Substitutions in a nanobody directed against a VOC family protein

The target was a VOC family protein from Alphaproteobacteria, possibly a single domain of it: MTAGLGRLILYTHRLEATAAFYSRYFGYEVHRQDGDRIVELRPPASGAVLMLHPAAKGQRQGQSLVKLVFDVKDVEAFCAAAKADGLTFGPIHKAEGYLFANAKDPSGNSISVSSRAFAQGSEKAG

The starting nanobody, numbered sequentially along its chain, was: QVQLVESGGGLVQAEGSLRLSCLVSGDIPSLGVAGWYRQAPGKQREFVARINMDGTTYYADSVRGRFTISKDNSKKTLYLQMGSLQPEDTAVYYCRLYGPYSYWGQGTQVTVSS

Computed backbone of the complex, before any changes:
């Protein structure tokens, strides 16, 4: 029996814009509760919950050494659809058997879309 | 302004099939992440299916294997092909576009008899 990574807390000065970003591009369900300062972003299938917490007045955004990687089967299609909708990823990078591309969320957090989870080496074809 | 209009609902016998459509109009660049939800009388609205930016799909356990979501960005239309329908699938079905606003249709009734 081990504890799983269930939640990530993102401190942000831009709570609404950040919630909208993950809902719009990644299909997260936005959950709010009266009296709670935290907004929960629940994944559309599986994965950790993203919890958005108001940042303290002195906290700077975009300073984390952590990157959020989203598993997508077709990085080129994802990036093209996102660009048409207003989000431009950086260049698509080729790796051994998969693609990835990078962007930032409205809070300055680093994110990637990557097809690594579907690469032949990790399973028998995607 | 964005408007979503569902169609294709109706009365069908158990084990039957229906195809729902959701036509999106207004100034929107793409369907983005889109999905279907349903609400039976007296119950909370529940997730049915979702299609994400790269075209991958997700389904509620209760409909996996029986329902297929798809979209046609050129026609700005979201679809739900429903097969092997059961009385428990009786509900008002709503399409949705994900994002900062609740872009929801007004719903289409699906009634499965017997």
């Amino acid at each position: 029996m081990t504890a799983g990574l269930g939640r990530l807390i993102l401190y942000t000065h831009r709570l609404e814009a950040t919630a909208a970003f993950y809902s719009r591009y990644f299909g997260y369900e936005v959950h709010r509760q009266d009296g709670d300062r935290i907004v929960e972003l629940r994944p559309p299938a599986s994965g950790a919950v993203l919890m958005l917490h108001p940042a303290a007045k002195g906290q700077r955004q975009g300073q984390s050494l952590v990157k959020l990687v989203f598993d997508v089967k077709d990085v080129e299609a994802f990036c093209a659809a996102a660009k048409a909708d207003g989000l431009t990823f950086g260049p698509i990078h080729k790796a051994e058997g998969y693609l990835f591309a990078n962007a930032k969320d409205p809070s300055g957090n680093s994110i990637s879309v990557s097809s690594r989870a579907f690469a032949q080496g990790s399973e028998k074809a995607g | 302004q964005v408007q979503l209009v569902e169609s294709g609902g109706g009365l069908v016998q158990a084990e039957g099939s229906l195809r729902l459509s959701c036509l999106v109009s207004g100034d929107i660049p793409s369907l983005g992440v889109a999905g279907w939800y349903r609400q039976a009388p007296g119950k909370q609205r529940e997730f049915v299916a979702r299609i994400n930016m790269d075209g991958t799909t997700y389904y509620a356990d209760s409909v996996r294997g029986r329902f297929t979501i798809s979209k046609d960005n050129s026609k700005k239309t979201l679809y739900l092909q429903m097969g092997s329908l059961q009385p428990e699938d009786t509900a008002v079905y709503y399409c949705r576009l994900y994002g900062p606003y609740s872009y929801w249709g007004q719903g289409t009734q699906v009634t499965v008899s017997s």

All structures and binding outcomes here were predicted by computer, and none was measured.

The first variant, p.Val33His, altered a CDR1 valine that lay against Tyr25 and Gly27 of the target. It was likely a far poorer binder than the template, the best design to date, and was discarded. The model could not place it reliably on the target. A rigid, polar imidazole ring may have been too bulky for the space.

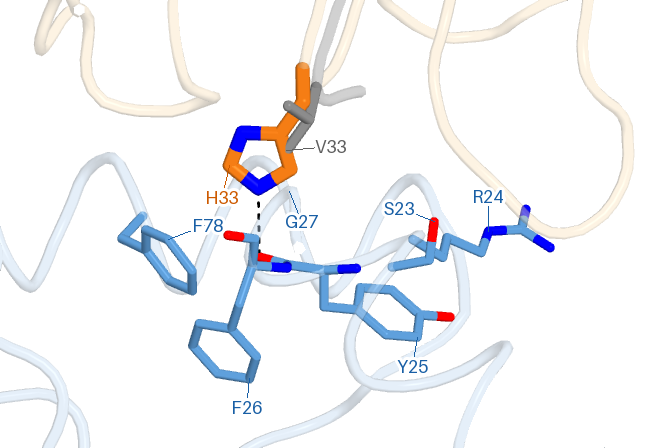
The p.Val33His site near target Tyr25 and Gly27, with the old side chain in gray, the new one in orange and target residues in blue. Dashes in these pictures mark polar contacts in a single prediction; some don't hold up in repeat predictions, and the text doesn't count them.

In CDR3, p.Gly99Leu replaced a glycine whose backbone hydrogen-bonded to target Ser23. Set against the template, this variant was predicted to bind much more weakly and was dropped. No dependable complex emerged. Glycine allows close approach and unusual backbone angles, and leucine may have denied the loop either.

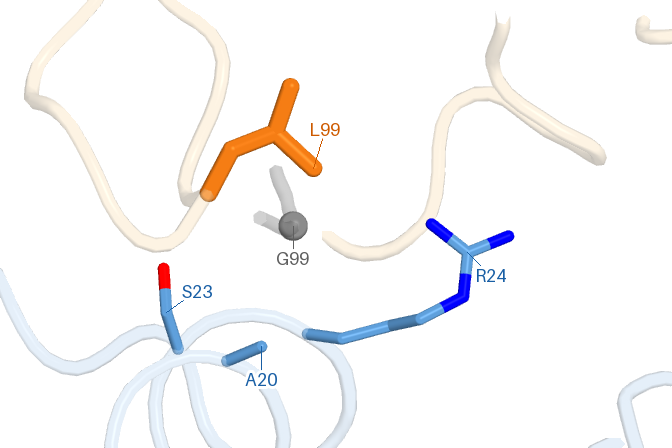
The p.Gly99Leu site with target Ala20, Ser23 and Arg24.

The substitution p.Ser30Thr added a methyl group to a CDR1 residue that only grazed target Arg24 and Asp85. The nanobody was now expected to bind more readily, and this variant became the template. Thr30 hydrogen-bonded to Arg24 through its backbone, rested against Ala84 and Asp85, and also hydrogen-bonded to Asp85. A small hydroxyl-bearing residue seemed well suited to this partly acidic helix surface.

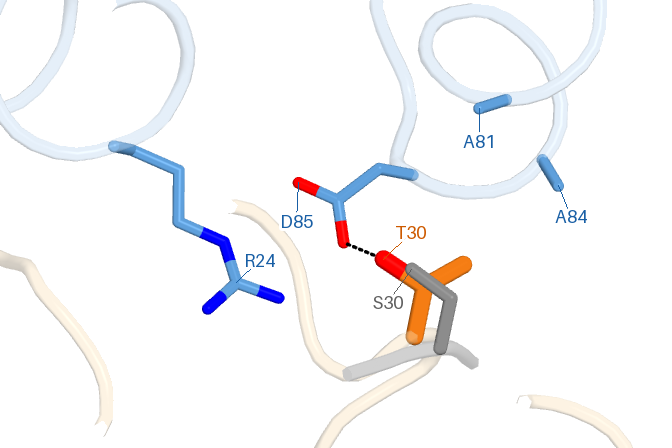
The p.Ser30Thr site with target Arg24, Ala84 and Asp85.

Next, p.Thr30Tyr put an aromatic ring in place of that threonine, with its links to target Arg24, Ala84 and Asp85. The result was likely a poorer binder, so threonine stayed. Tyr30 kept the backbone bond to Arg24 and reached Ala81 as well as Ala84 and Asp85, but lost the hydrogen bond to Asp85. Its hydroxyl probably lay too far out to serve the same partner.

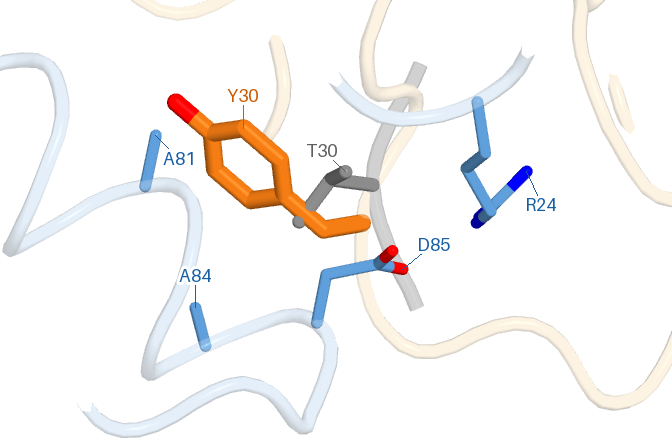
The p.Thr30Tyr site with target Arg24, Ala81, Ala84 and Asp85.

The variant p.Tyr101Gly removed a CDR3 side chain that had no persistent contact with the target. Compared with the template, it was a stronger binder in the model and was carried forward. Gly101 made no lasting contact either, so the contacts did not explain the gain. A change in loop conformation was one possibility.

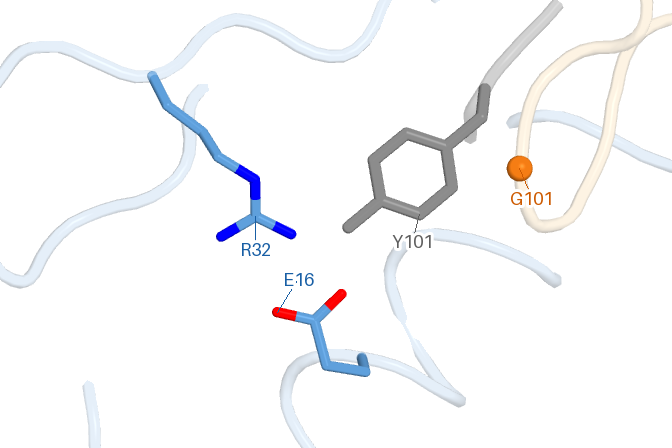
The p.Tyr101Gly site with target Glu16 and Arg32.

The pair p.Val33Asp + p.Met53Ile changed both the valine beside target Tyr25 and Gly27 and a CDR2 methionine nestled among target Tyr25, Phe78, Ala81 and Ala82. The nanobody was predicted to bind far less readily, and neither substitution was kept. Its position on the target was uncertain. Burying a carboxylate could have been costly, as could branching at position 53, but the effects could not be separated.

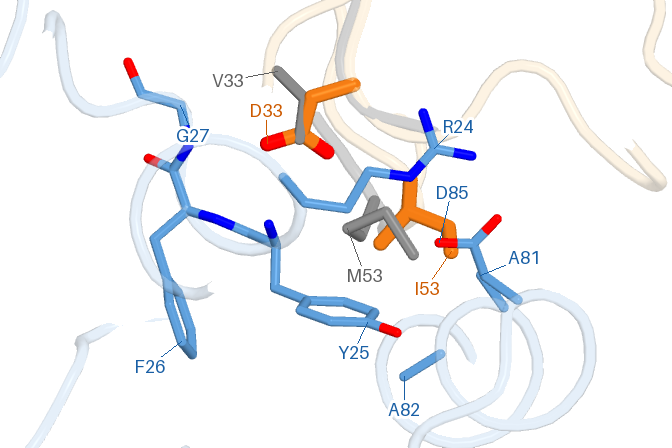
The p.Val33Asp + p.Met53Ile sites overlaid on the template's pose, with target Tyr25, Gly27, Ala81 and Ala82.

In p.Thr30Ile + p.Asp54Tyr, the threonine bonded to target Arg24 and Asp85 was exchanged along with a CDR2 aspartate. In the starting complex, that aspartate had hydrogen-bonded to the backbone of target Lys73 and Asp74 and touched Ala77 and Phe78. This was likely a much poorer binder than the template and was set aside. No reliable arrangement was found. Either the missing hydroxyl at position 30 or the bulky ring at position 54 might have been responsible.

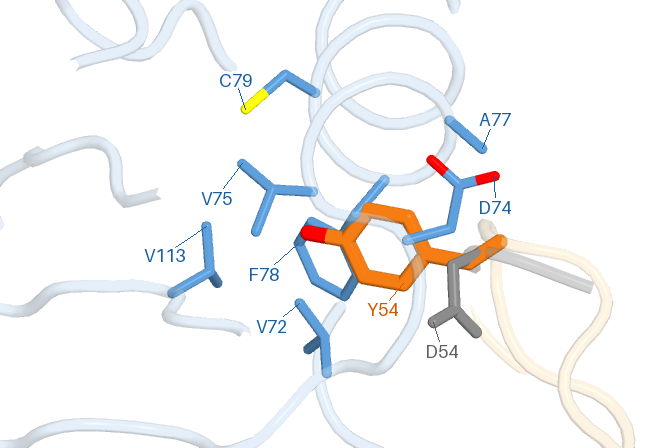
The p.Asp54Tyr site overlaid on the template's pose, with target Asp74, Ala77 and Phe78.

The single substitution p.Met53Phe concerned the methionine in the hydrophobic patch of target Tyr25, Phe78, Ala81 and Ala82. Against the template, the variant was computed to be a far weaker binder and was rejected. Phe53 touched the same residues and Asp85 too. Binder Arg50 gained a salt bridge to target Glu29 and a hydrogen bond to the Pro44 backbone, while binder Thr56 left target Lys73. These contacts did not account for so large a loss, although a rigid ring may have fitted less comfortably than a flexible chain.

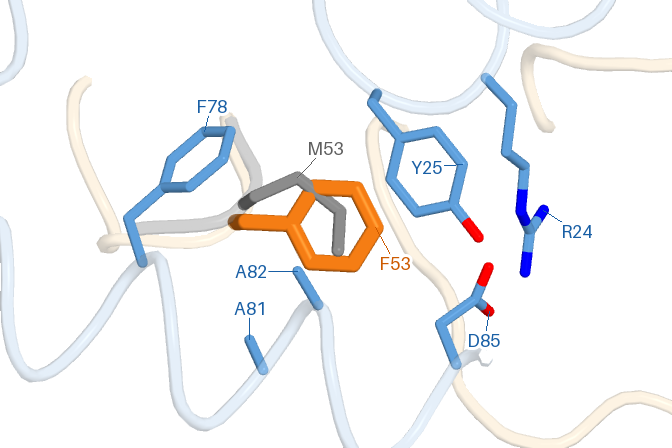
The p.Met53Phe site with target Tyr25, Phe78, Ala81, Ala82 and Asp85.

With p.Val33Ala + p.Met53Ser, both binder residues flanking target Tyr25 were shortened. The nanobody was then expected to bind much less readily, and the template was retained. The model settled on no convincing complex. The smaller side chains probably left hydrophobic surface uncovered, though neither could be blamed individually.

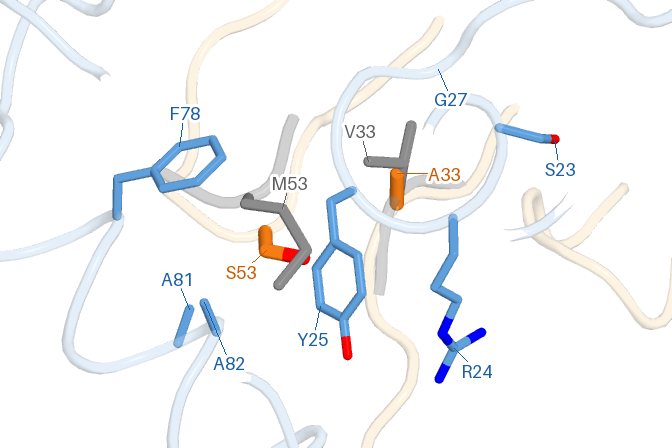
The p.Val33Ala + p.Met53Ser sites overlaid on the template's pose, with target Tyr25, Gly27, Phe78 and Ala82.

In CDR1, p.Gly32Ile introduced a side chain where glycine had only brushed target Arg24. It likely made a poorer binder and was not adopted. Ile32 leaned on Arg24, but binder Thr30 and Tyr98 both lost their backbone hydrogen bonds to that residue. The added bulk apparently disturbed interactions worth more than the contact it supplied.

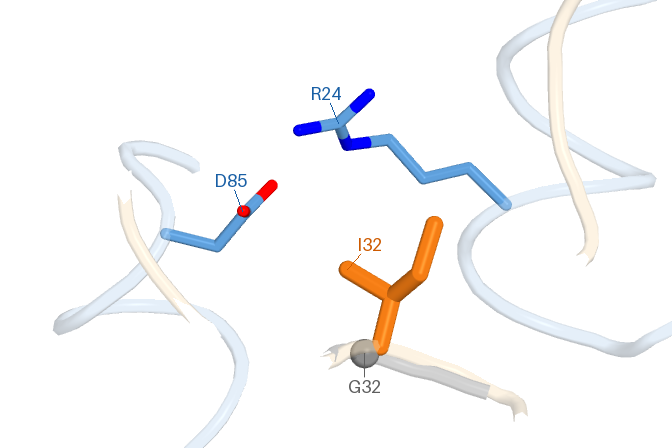
The p.Gly32Ile site with target Arg24 and Asp85.

The combination p.Ile28Tyr + p.Gly99Arg replaced a CDR1 isoleucine lying against target Arg24 and the glycine bonded to target Ser23. Relative to the template, predicted binding was far weaker, and the pair was dropped. Tyr28 scarcely reached Arg24, while Arg99 formed a salt bridge with target Asp85 but brought its positive charge close to Arg24. Binder Thr30 and Tyr98 lost their backbone bonds to Arg24, and binder Tyr58 parted from target Ala45. The result agreed with a need for glycine at position 99, although Tyr28 may have contributed.

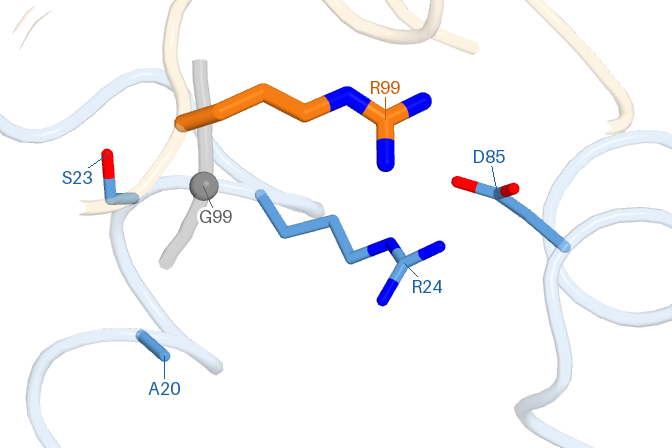
The p.Gly99Arg site with target Ser23, Arg24 and Asp85.

The substitution p.Val33Ile lengthened the side chain beside target Tyr25 and Gly27 by one carbon. The nanobody was predicted to bind about as before, and valine was kept. Ile33 touched Tyr25 and Phe26, while binder Met53 lost contact with target Ala82 and binder Tyr98 lost its hydrogen bond to target Glu29. The site seemed to tolerate a slightly larger branched residue without profiting from it.

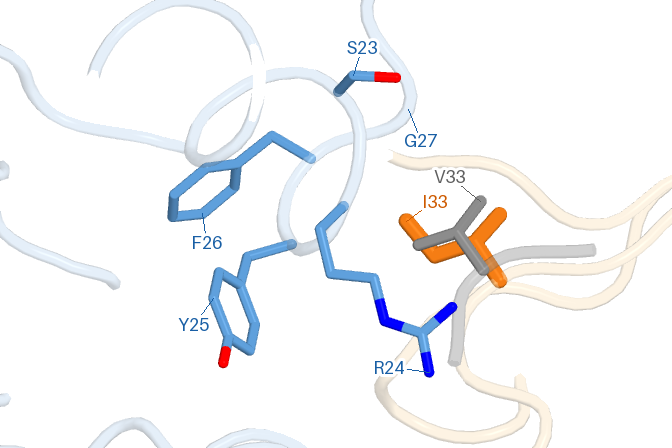
The p.Val33Ile site with target Tyr25, Phe26 and Gly27.

In CDR2, p.Thr56Val swapped a hydroxyl for a methyl group on a residue resting against target Lys73. The variant was likely on par with the template, which remained unchanged. Val56 had no stable target contact, while binder Met53 reached target Asp85 and binder Tyr98 settled against target Glu29. The contact with Lys73 thus appeared dispensable.

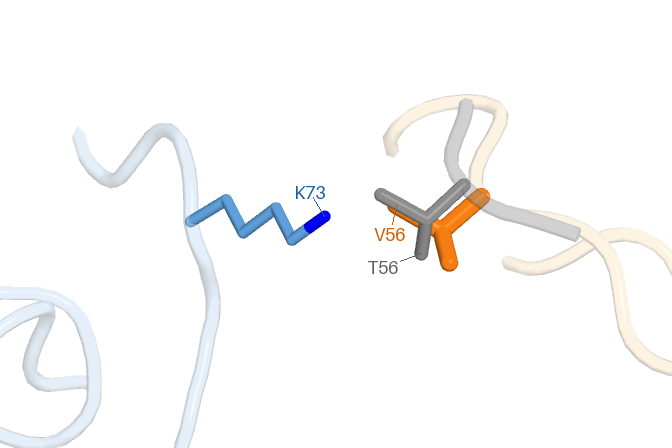
The p.Thr56Val site with target Lys73.

The reversion p.Thr30Ser took the methyl group from the residue engaging target Arg24, Ala84 and Asp85. Set against the template, it was a roughly equivalent binder in the model, and threonine was retained. Ser30 lost the close fit against Ala84 and Asp85 but kept the hydrogen bonds to Arg24 and Asp85, which the original serine had lacked. In this background, which included Gly101, those bonds seemed to matter more than the methyl group.

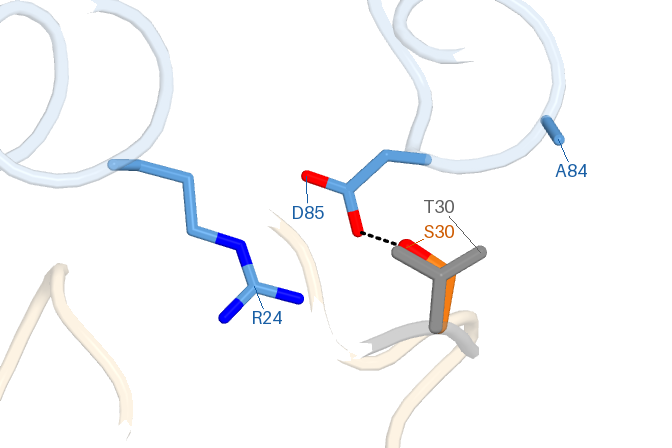
The p.Thr30Ser site with target Arg24, Ala84 and Asp85.

The variant p.Met53Arg placed a long, charged side chain where methionine met target Tyr25, Phe78, Ala81 and Ala82. The nanobody was expected to bind far less readily, and methionine stayed. No trustworthy binding mode was obtained. Stripping water from a guanidinium group to bury it in this nonpolar patch was probably too costly.

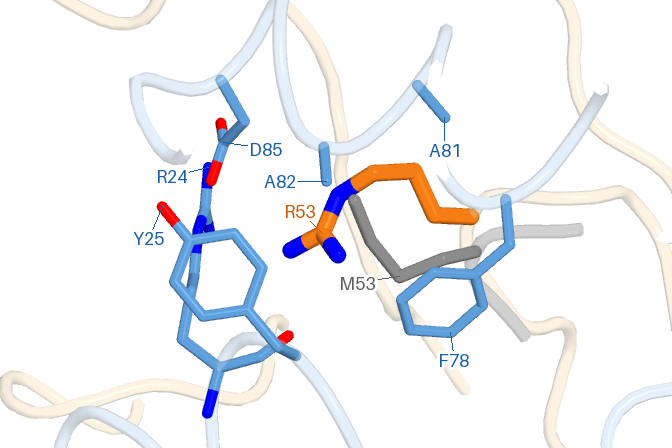
The p.Met53Arg site overlaid on the template's pose, with target Tyr25, Phe78, Ala81 and Ala82.

The pair p.Val33Thr + p.Thr56Ser altered the valine beside target Tyr25 and Gly27 and the threonine touching target Lys73. This was likely a better binder and became the template. Thr33 hydrogen-bonded to the backbone of target Arg24, whereas Ser56 made no lasting contact. Binder Met53 also reached target Asp85, and binder Tyr98 lay against target Ser23. Threonine plausibly helped by adding a hydroxyl while keeping valine's shape, but neither substitution was tested alone.

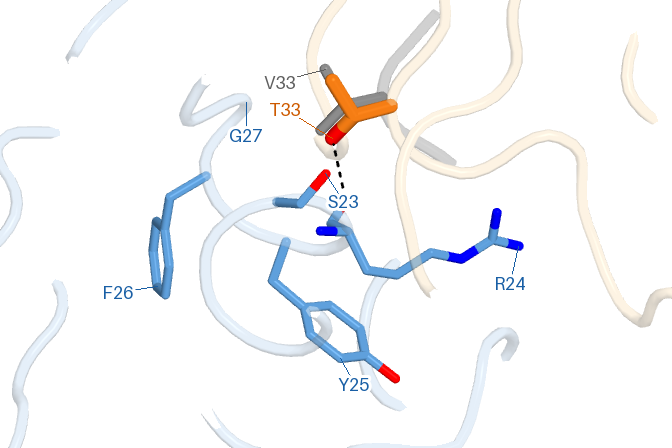
The p.Val33Thr site with target Arg24, Tyr25 and Gly27.

In CDR3, p.Arg96Tyr replaced the arginine that formed a salt bridge with Glu29 on a target strand. Compared with the template, the variant was predicted to be a much weaker binder and was discarded. It could not be positioned with any certainty. A neutral ring could not reproduce the charge pairing, which had probably anchored this part of the interface.

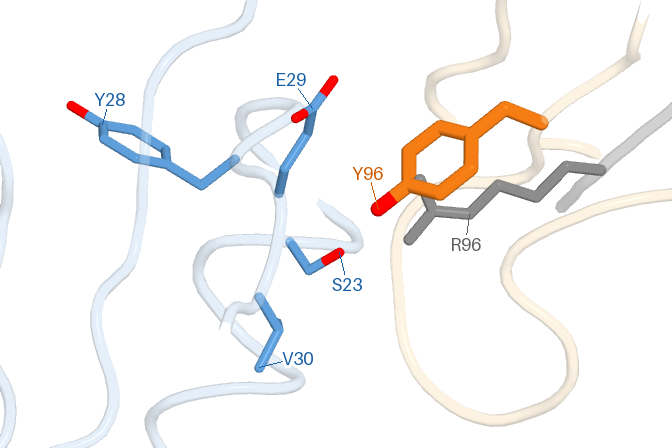
The p.Arg96Tyr site with target Tyr28 and Glu29.

The best design overall carried p.Ser30Thr + p.Val33Thr + p.Thr56Ser + p.Tyr101Gly. It was predicted to bind far better than the starting nanobody, with a confidently modelled interface. Its sequence was: QVQLVESGGGLVQAEGSLRLSCLVSGDIPTLGTAGWYRQAPGKQREFVARINMDGSTYYADSVRGRFTISKDNSKKTLYLQMGSLQPEDTAVYYCRLYGPGSYWGQGTQVTVSS

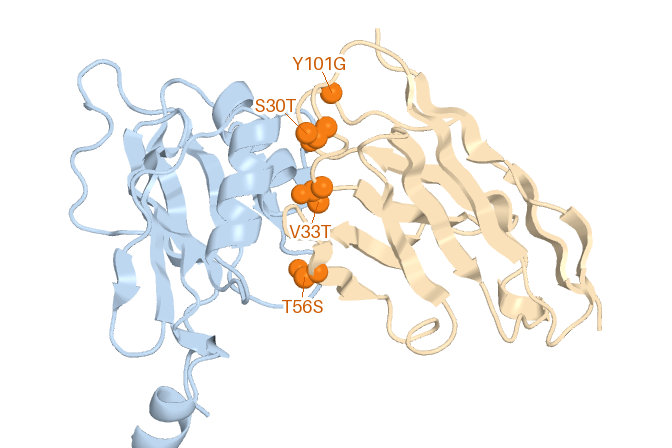
The final complex, with the target in pale blue, the binder in pale orange and the side chains that differ from the start as orange spheres.

The predictions favored a binder that followed the target helix bearing Ser23 and Arg24 closely, with backbone hydrogen bonds from binder Thr30, Tyr98 and Gly99. They favored a small hydroxyl-bearing residue at binder position 30, facing target Asp85, and a compact branched residue at position 33, with threonine present in the best design. Flexible, nonpolar Met53 suited the patch formed by target Tyr25, Phe78, Ala81 and Ala82. Target Glu29 appeared to need the positive charge of binder Arg96, accompanied by hydrogen bonds from Tyr37 and Tyr98. Binder position 56 was permissive, and glycine was preferred to tyrosine at position 101 for reasons that remained unclear. The predictions disfavored bulky side chains at binder positions 32 and 99, rings at positions 30, 33 and 53, a positive charge at position 53, and extra contacts bought at the expense of the hydrogen bonds to target Arg24 and Asp85.